The target is MraZ from a candidate-phyla bacterium, a member of a widely conserved family of bacterial transcriptional regulators. The site poses a mixed chemical problem: a strip of greasy side chains lies among many positively charged ones, with a few negative ones nearby. A binder has to cover the grease without bringing positive charge up against positive charge. The binder here is a small helical protein of 87 residues.

Every structure and every outcome below is calculated, not measured, and whether any of these designs binds in reality is unknown.

Target sequence: MFLGEYKHNLTKGNRLALPSKVRNEIETSEIVLARGFEACILGYQKSTWEEISKTELAKPVSEMEARKIRRQLFSGAILIEIDQQGRVVVPKNLLGYAKIKDEAMVIGAGDHFEIWDSLTWKNYKEENYGSP

Starting binder sequence: SVRQMREFLRQAQNAKTLEEAQFALWDLIAALFQAGALTPREASDFILDLAQATNNGDPALMRRVMQELERRANAYAREMRRRGISN

Predicted complex (target, then binder):
């Protein structure tokens, strides 16, 4: 279960250290990164990604909403190795989508984690939950 | 259905871009999965391979995934004929 908010900086080569509390919940050395439905990156362990894929593939092809969700999630999805230092190389297309420049906020969202630009996350919280 | 699987495969084979092929192959994967011809793990692995092929501009990987999905669709079609089921 992924919990908490953790501020981390991108390093050279678009590397992001996963917070230890996030990394410790990942059973393998691999995660799936995908586009979020807000301007963020979704992070899944592979077993959770398999469950989501199953759910989306069971929906009728004729449903427009299901087709939009598949195109959002599947087209940008990438399996990424966590290195021995607990870092991942975040693809440029996902960084561009989430508008992450330097400082990222990694948040736990239960069955997955999310990677946001820190300012984008701050503004999202102010708009939806009230100012800190 | 076998007819839908053949159509999705044909669309993928005639696609002009890797992204177009990917969209058609998602429909093929869904059809195979709903028919019980793919496990959840197999379907997920195919989706990730397709994303890798399009993200990296890798037509060889795209062709390999398409060929394997074609083999699975053909196997399903043979099983339906053997059981006397038409669709």
């Amino acid at each position: 279960m992924f919990l908490g908010e953790y501020k981390h900086n991108l390093t050279k080569g678009n590397r992001l250290a996963l917070p230890s509390k996030v990394r410790n919940e990942i059973e393998t050395s691999e995660i799936v990164l995908a586009r979020g439905f807000e301007a963020c990156i979704l992070g899944y362990q592979k077993s959770t990604w398999e469950e989501i894929s199953k759910t989306e593939l069971a929906k009728p092809v004729s449903e427009m909403e299901a087709r939009k969700i598949r195109r959002q999630l599947f087209s940008g999805a990438i399996l990424i190795e966590i290195d021995q230092q607990g870092r991942v190389v975040v693809p440029k297309n996902l960084l561009g989508y989430a508008k992450i420049k330097d400082e990222a906020m990694v948040i736990g969202a239960g069955d997955h984690f999310e990677i946001w630009d820190s300012l984008t996350w701050k503004n999202y919280k102010e708009e939806n939950y009230g100012s800190p | 259905s076998v007819r839908q699987m053949r159509e999705f495969l044909r669309q993928a084979q005639n696609a002009k871009t890797l992204e177009e092929a990917q969209f058609a192959l998602w429909d093929l994967i869904a059809a195979l999965f709903q028919a019980g011809a793919l496990t959840p793990r197999e379907a997920s692995d195919f989706i990730l391979d397709l994303a890798q092929a399009t993200n990296n501009g890798d037509p060889a990987l795209m062709r390999r995934v398409m060929q394997e999905l074609e083999r699975r669709a053909n196997a399903y079609a043979r099983e339906m004929r053997r059981r006397g089921i038409s669709n």

In the starting model, helices 2 and 3 of the binder do the work. On helix 2, binder I29 and F33 cover target L57, with F33 also reaching K54 and A58, while W26 lies over target R70, R71, F74 and S75. F23 rests on target R71, and D27 on V61. Q34 hydrogen-bonds to the backbone of target L57 and K59. On helix 3, I47 meets target L57 and F74, L48 meets V32 and W49, and D45 pairs its negative charge with K46. This design is the first current lead, and each round tests one substitution on whichever design leads at that point.

Round 1: W26→R

Binder W26 sits on helix 2. What does swapping this large aromatic for a long, positively charged side chain do?

Prediction: the variant is inferior by the score, and the starting design remains the current lead. W26 covers target R70, R71, F74 and S75. The model places R26 too uncertainly for any new contacts to be read. A likely reason is charge, since an arginine here would face two target arginines.

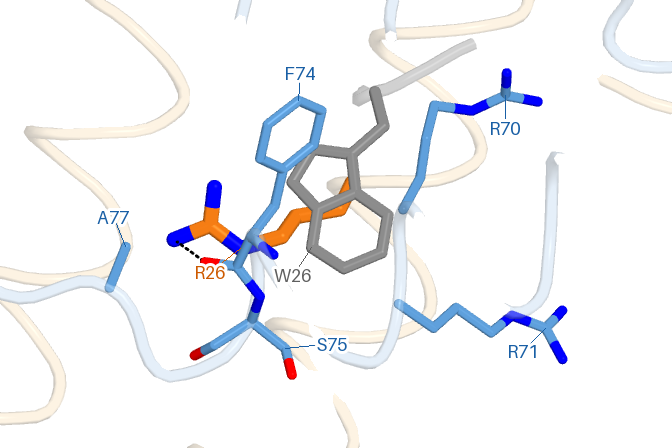
Binder W26→R beside target R70, R71, F74, S75 and A77, with the old side chain gray, the new one orange and the target's residues blue. Throughout, dashed lines are the polar contacts of just the one model drawn; only those that persist from model to model count as bonds in the text.

Round 2: Q34→L

Q34 lies near the end of binder helix 2. Can a greasy side chain replace a polar one here?

Prediction: computed binding stays about level, so the current lead is unchanged. Q34 gives up its hydrogen bonds to the backbone of target L57 and K59, while L34 gains packing against A58. Elsewhere, binder F33 loses its contact with A58 and P40 its contact with K54, though D45 no longer sits close to the like-charged E50. The gains and losses seem roughly to cancel.

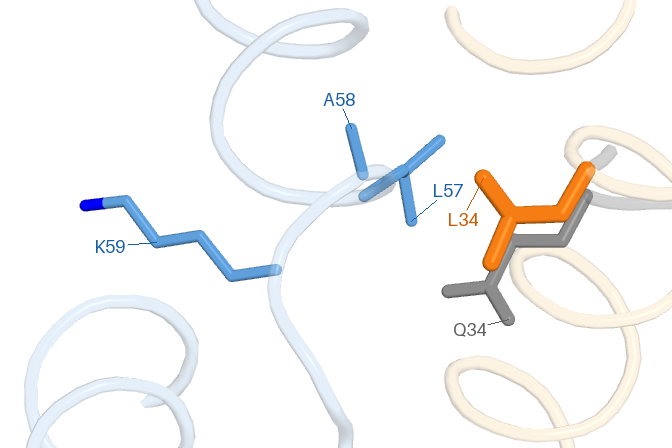
Binder Q34→L near target L57, A58 and K59.

Round 3: P40→W

P40 is at the start of binder helix 3, against target K54. Does a much larger aromatic side chain serve better?

Prediction: the variant ranks lower, and the current lead stands. Proline makes a modest contact with the K54 side chain. With tryptophan, the modelled arrangement is too unsure to show what replaces it. Sheer size may be the difficulty, but the contacts cannot confirm that.

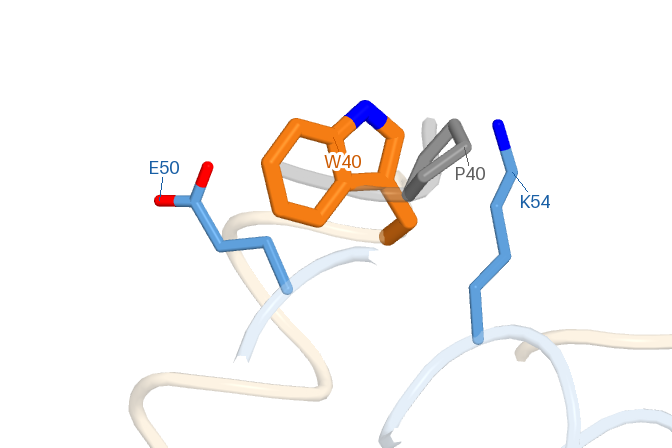
Binder P40→W near target E50 and K54.

Round 4: F23→K

F23, on binder helix 2, rests on target R71. What if it becomes a lysine?

Prediction: this substitution is expected to reduce affinity, and the current lead is kept. Phenylalanine offers R71 a neutral, aromatic surface. No dependable position emerges for K23, but lysine brings a positive charge towards a positive partner, which probably counts against it.

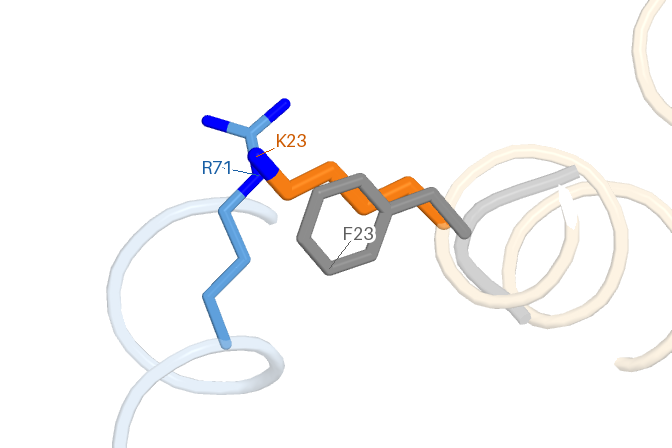
Binder F23→K beside target R71.

Round 5: L48→F

L48 sits on binder helix 3 and touches target V32 and W49. Is a bigger greasy side chain an advantage?

Prediction: it is inferior by the score, so the current lead does not change. Leucine packs against both V32 and W49, whereas the placement of F48 cannot be trusted. Since phenylalanine is also greasy, its larger size is the more likely problem.

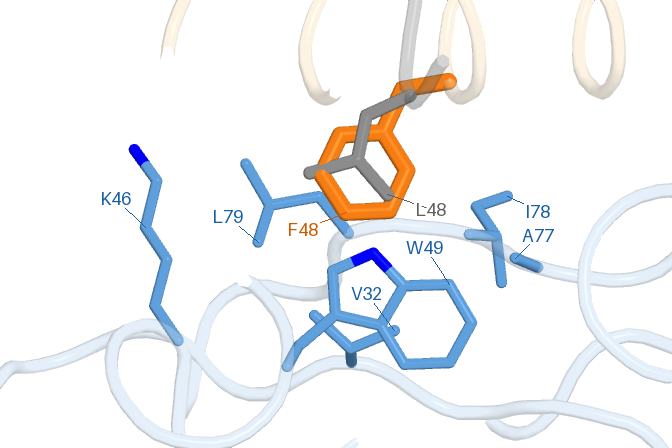
Binder L48→F near target V32, K46, W49, A77, I78 and L79.

Round 6: L48→E

At the same helix 3 position, what does a negative charge do in place of leucine?

Prediction: computed binding goes down, and the current lead holds. The contacts at stake are again those with target V32 and W49, and the model settles on no clear replacement. A charged side chain is a poor match for greasy neighbours such as V32, which probably explains the drop.

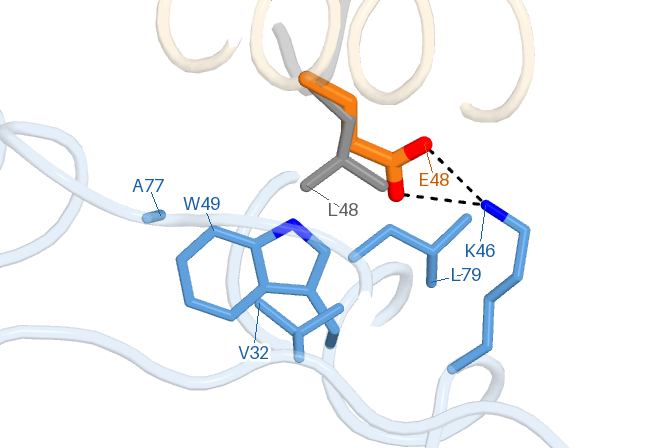
Binder L48→E near target V32, K46, W49, A77 and L79.

Round 7: I47→F

I47, next door on binder helix 3, packs against target L57 and F74. Does an aromatic ring suit this spot?

Prediction: the variant ranks lower, leaving the current lead in place. Isoleucine already fills the space between helix 3 and these two greasy target residues. The pose with F47 is not reliable enough to compare contact by contact. As greasiness is retained, the added bulk is the likelier cause.

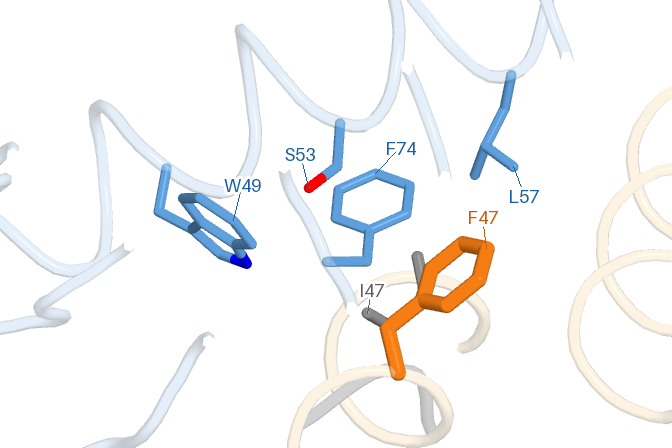
Binder I47→F near target W49, S53, L57 and F74.

Round 8: R41→Y

R41 lies early in binder helix 3, between two opposite charges on the target: it packs against E50 and sits close to K46. What does a neutral aromatic do there?

Prediction: the substitution is expected to reduce affinity, and the current lead survives. Tyrosine removes the unfavourable closeness to K46, but also the positive charge beside E50. Losing the second may matter more, although the uncertain model of Y41 leaves this open.

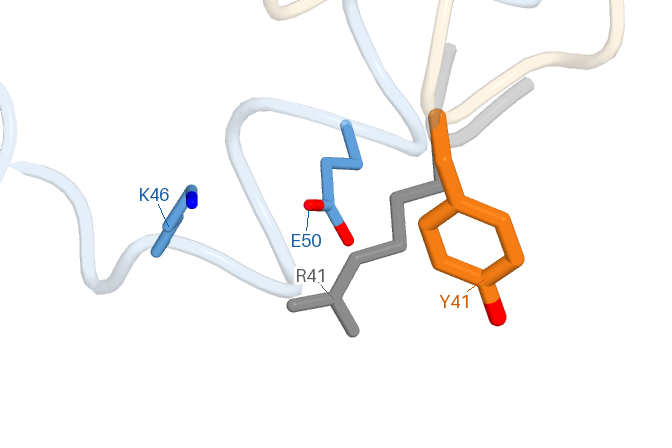
Binder R41→Y near target K46 and E50.

Round 9: L48→N

L48 again: does a polar side chain without charge work against target V32 and W49?

Prediction: it does worse than the current lead, which therefore stays. Leucine's packing is at risk once more, and N48 has no trustworthy placement. Asparagine is smaller and more polar than leucine, so it probably covers greasy surface less well. Glutamate fares badly here too, so charge alone is not the whole issue.

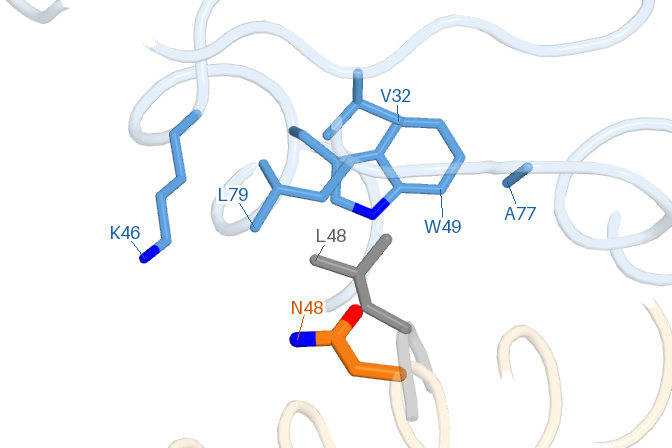
Binder L48→N near target V32, K46, W49, A77 and L79.

Round 10: F23→H

Back on helix 2, can histidine stand in for F23 over target R71?

Prediction: the two designs are nearly tied, and the current lead is retained. H23 keeps the packing on R71 that F23 provides. Histidine is also aromatic, which may be why it is tolerated where lysine is not.

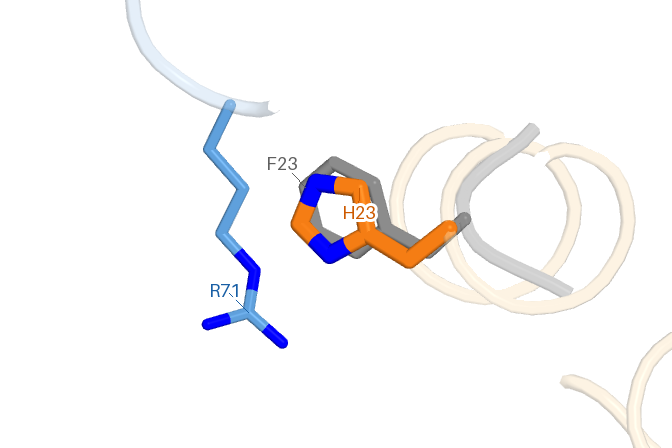
Binder F23→H beside target R71.

Round 11: Q22→M

Q22 is on binder helix 2, at the fringe of target F74 and S75. Does a longer, greasier side chain make more of this edge?

Prediction: there is no clear change in computed binding, so the current lead carries on. Q22 makes only glancing contact, whereas M22 packs against S75, and binder L48 picks up a contact with A77. These additions look favourable, yet they bring no predicted gain, and the contacts do not say why.

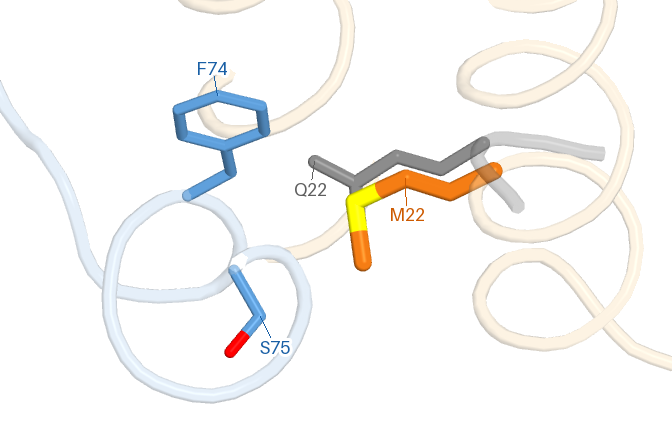
Binder Q22→M near target F74 and S75.

Round 12: D45→E

D45, on binder helix 3, forms a salt bridge with target K46 but also lies close to E50. Does the same charge on a longer side chain do better?

Prediction: the variant scores about the same, and the current lead is not replaced. E45 has no lasting contact with the target, so the salt bridge goes, along with the closeness to E50. L48 gains a contact with A77. The salt bridge may be worth little overall if its loss is so easily balanced.

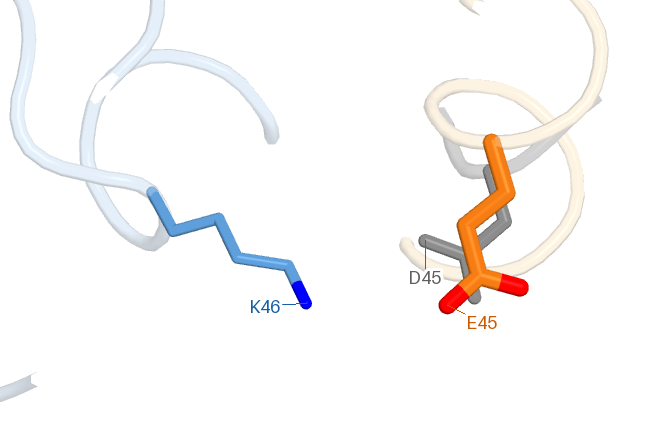
Binder D45→E near target K46.

Round 13: P40→G

P40 once more, at the start of helix 3: what if its side chain is removed altogether?

Prediction: the variant is superior by the score and becomes the current lead, so G40 is carried forward. The packing on target K54 shrinks to a graze. The contacts therefore do not explain the gain; they suggest only that touching K54 from here is dispensable. The poor showing of tryptophan fits the idea that bulk is unwelcome.

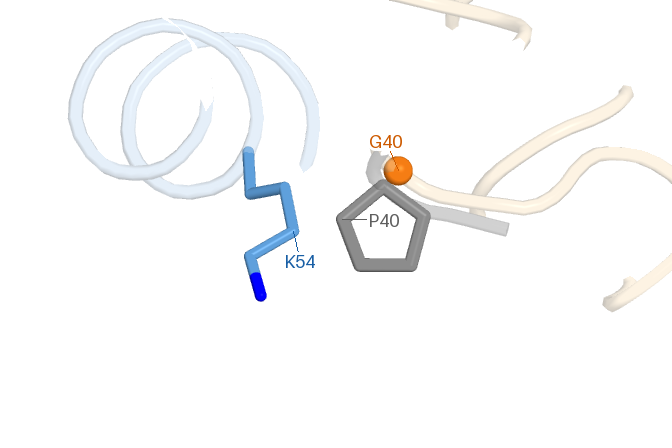
Binder P40→G near target K54.

Round 14: A51→E

A51 is on binder helix 3, just grazing target F74, S75 and A77. Can a larger, negatively charged side chain be fitted in?

Prediction: computed binding goes down by a large margin, and the lead with G40 stays. Alanine is small and neutral, and the other helix 3 side chains pack around it. The model finds no convincing arrangement with E51. Adding both size and charge beside F74 and A77 is the probable cause.

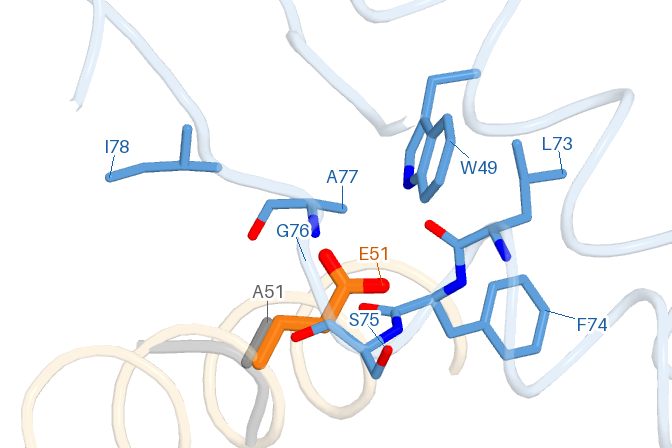
Binder A51→E, laid onto the earlier design's pose, near target W49, L73, F74, S75, G76, A77, I78 and L79.

Round 15: A31→L

A31, on binder helix 2, has no steady contact with the target. Does a larger greasy side chain give it one?

Prediction: the variant ranks higher than the current lead and replaces it, so L31 joins G40. The new leucine packs on target V61, where alanine falls short. Greasy meeting greasy is a reasonable explanation for the gain.

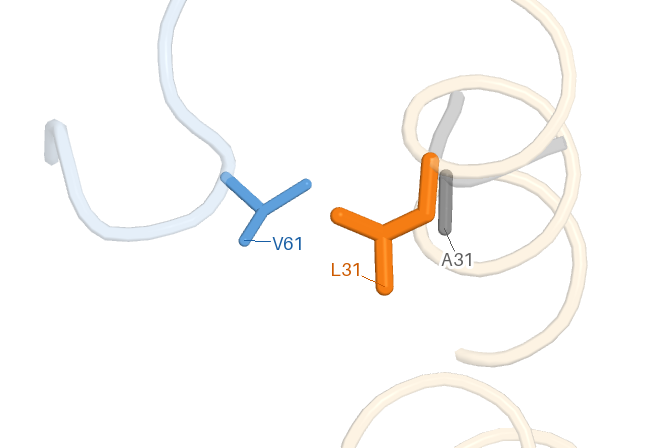
Binder A31→L near target V61.

Round 16: W26→L

W26 on helix 2 returns, over target R70, R71, F74 and S75. What does a smaller greasy side chain do there?

Prediction: this substitution is expected to enhance affinity greatly, and L26 enters the current lead beside G40 and L31. L26 keeps R71 and F74 but gives up R70 and S75. Binder Q22 now packs on S75 and hydrogen-bonds to its backbone, while D27 trades V61 for R67. Leucine stays greasy without tryptophan's bulk, which may let these neighbours contribute.

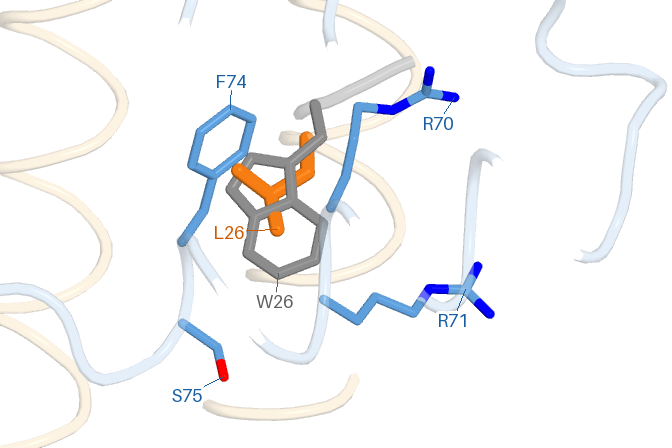
Binder W26→L near target R70, R71, F74 and S75.

The best design

The overall best carries P40→G, A31→L and W26→L, and ranks far above the starting design in the predictions.

Final binder sequence: SVRQMREFLRQAQNAKTLEEAQFALLDLIALLFQAGALTGREASDFILDLAQATNNGDPALMRRVMQELERRANAYAREMRRRGISN

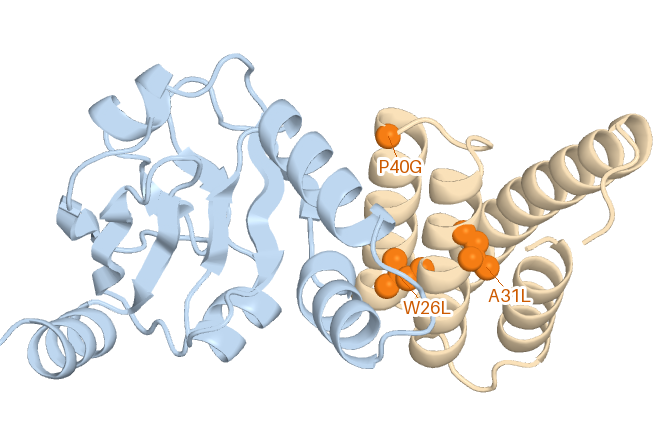
The whole final complex, with the target pale blue, the binder pale orange, and the side chains that differ from the start as orange spheres.

What this target wants from a binder

The predictions favor a greasy core of well-fitted side chains. Binder I29, F33 and I47 cover target L57, with I47 also on F74, and L48 sits on V32 and W49. At 48, a larger aromatic, a charged and a polar side chain all score worse, so leucine is the one to keep; at 47, phenylalanine does too. L31 adds a useful greasy contact with V61.

Facing the target's arginines, the predictions favor neutral or negative side chains. Position 26 does best with leucine and poorly with arginine. Position 23 accepts phenylalanine or histidine on R71, but not lysine. In the final model, D27 forms salt bridges with R70 and R71, and R41 forms one with E50, so opposite charges are worth matching.

Some positions are more forgiving. Q34→L, Q22→M and D45→E each leave the score about level, though all three were tried before L26 arrived, and Q22 has more contacts in the final model. The main things to avoid are positive charge near R70 and R71, bulk at position 40, and a large charged side chain at position 51. Glycine at 40 is favored for reasons the contacts do not reveal.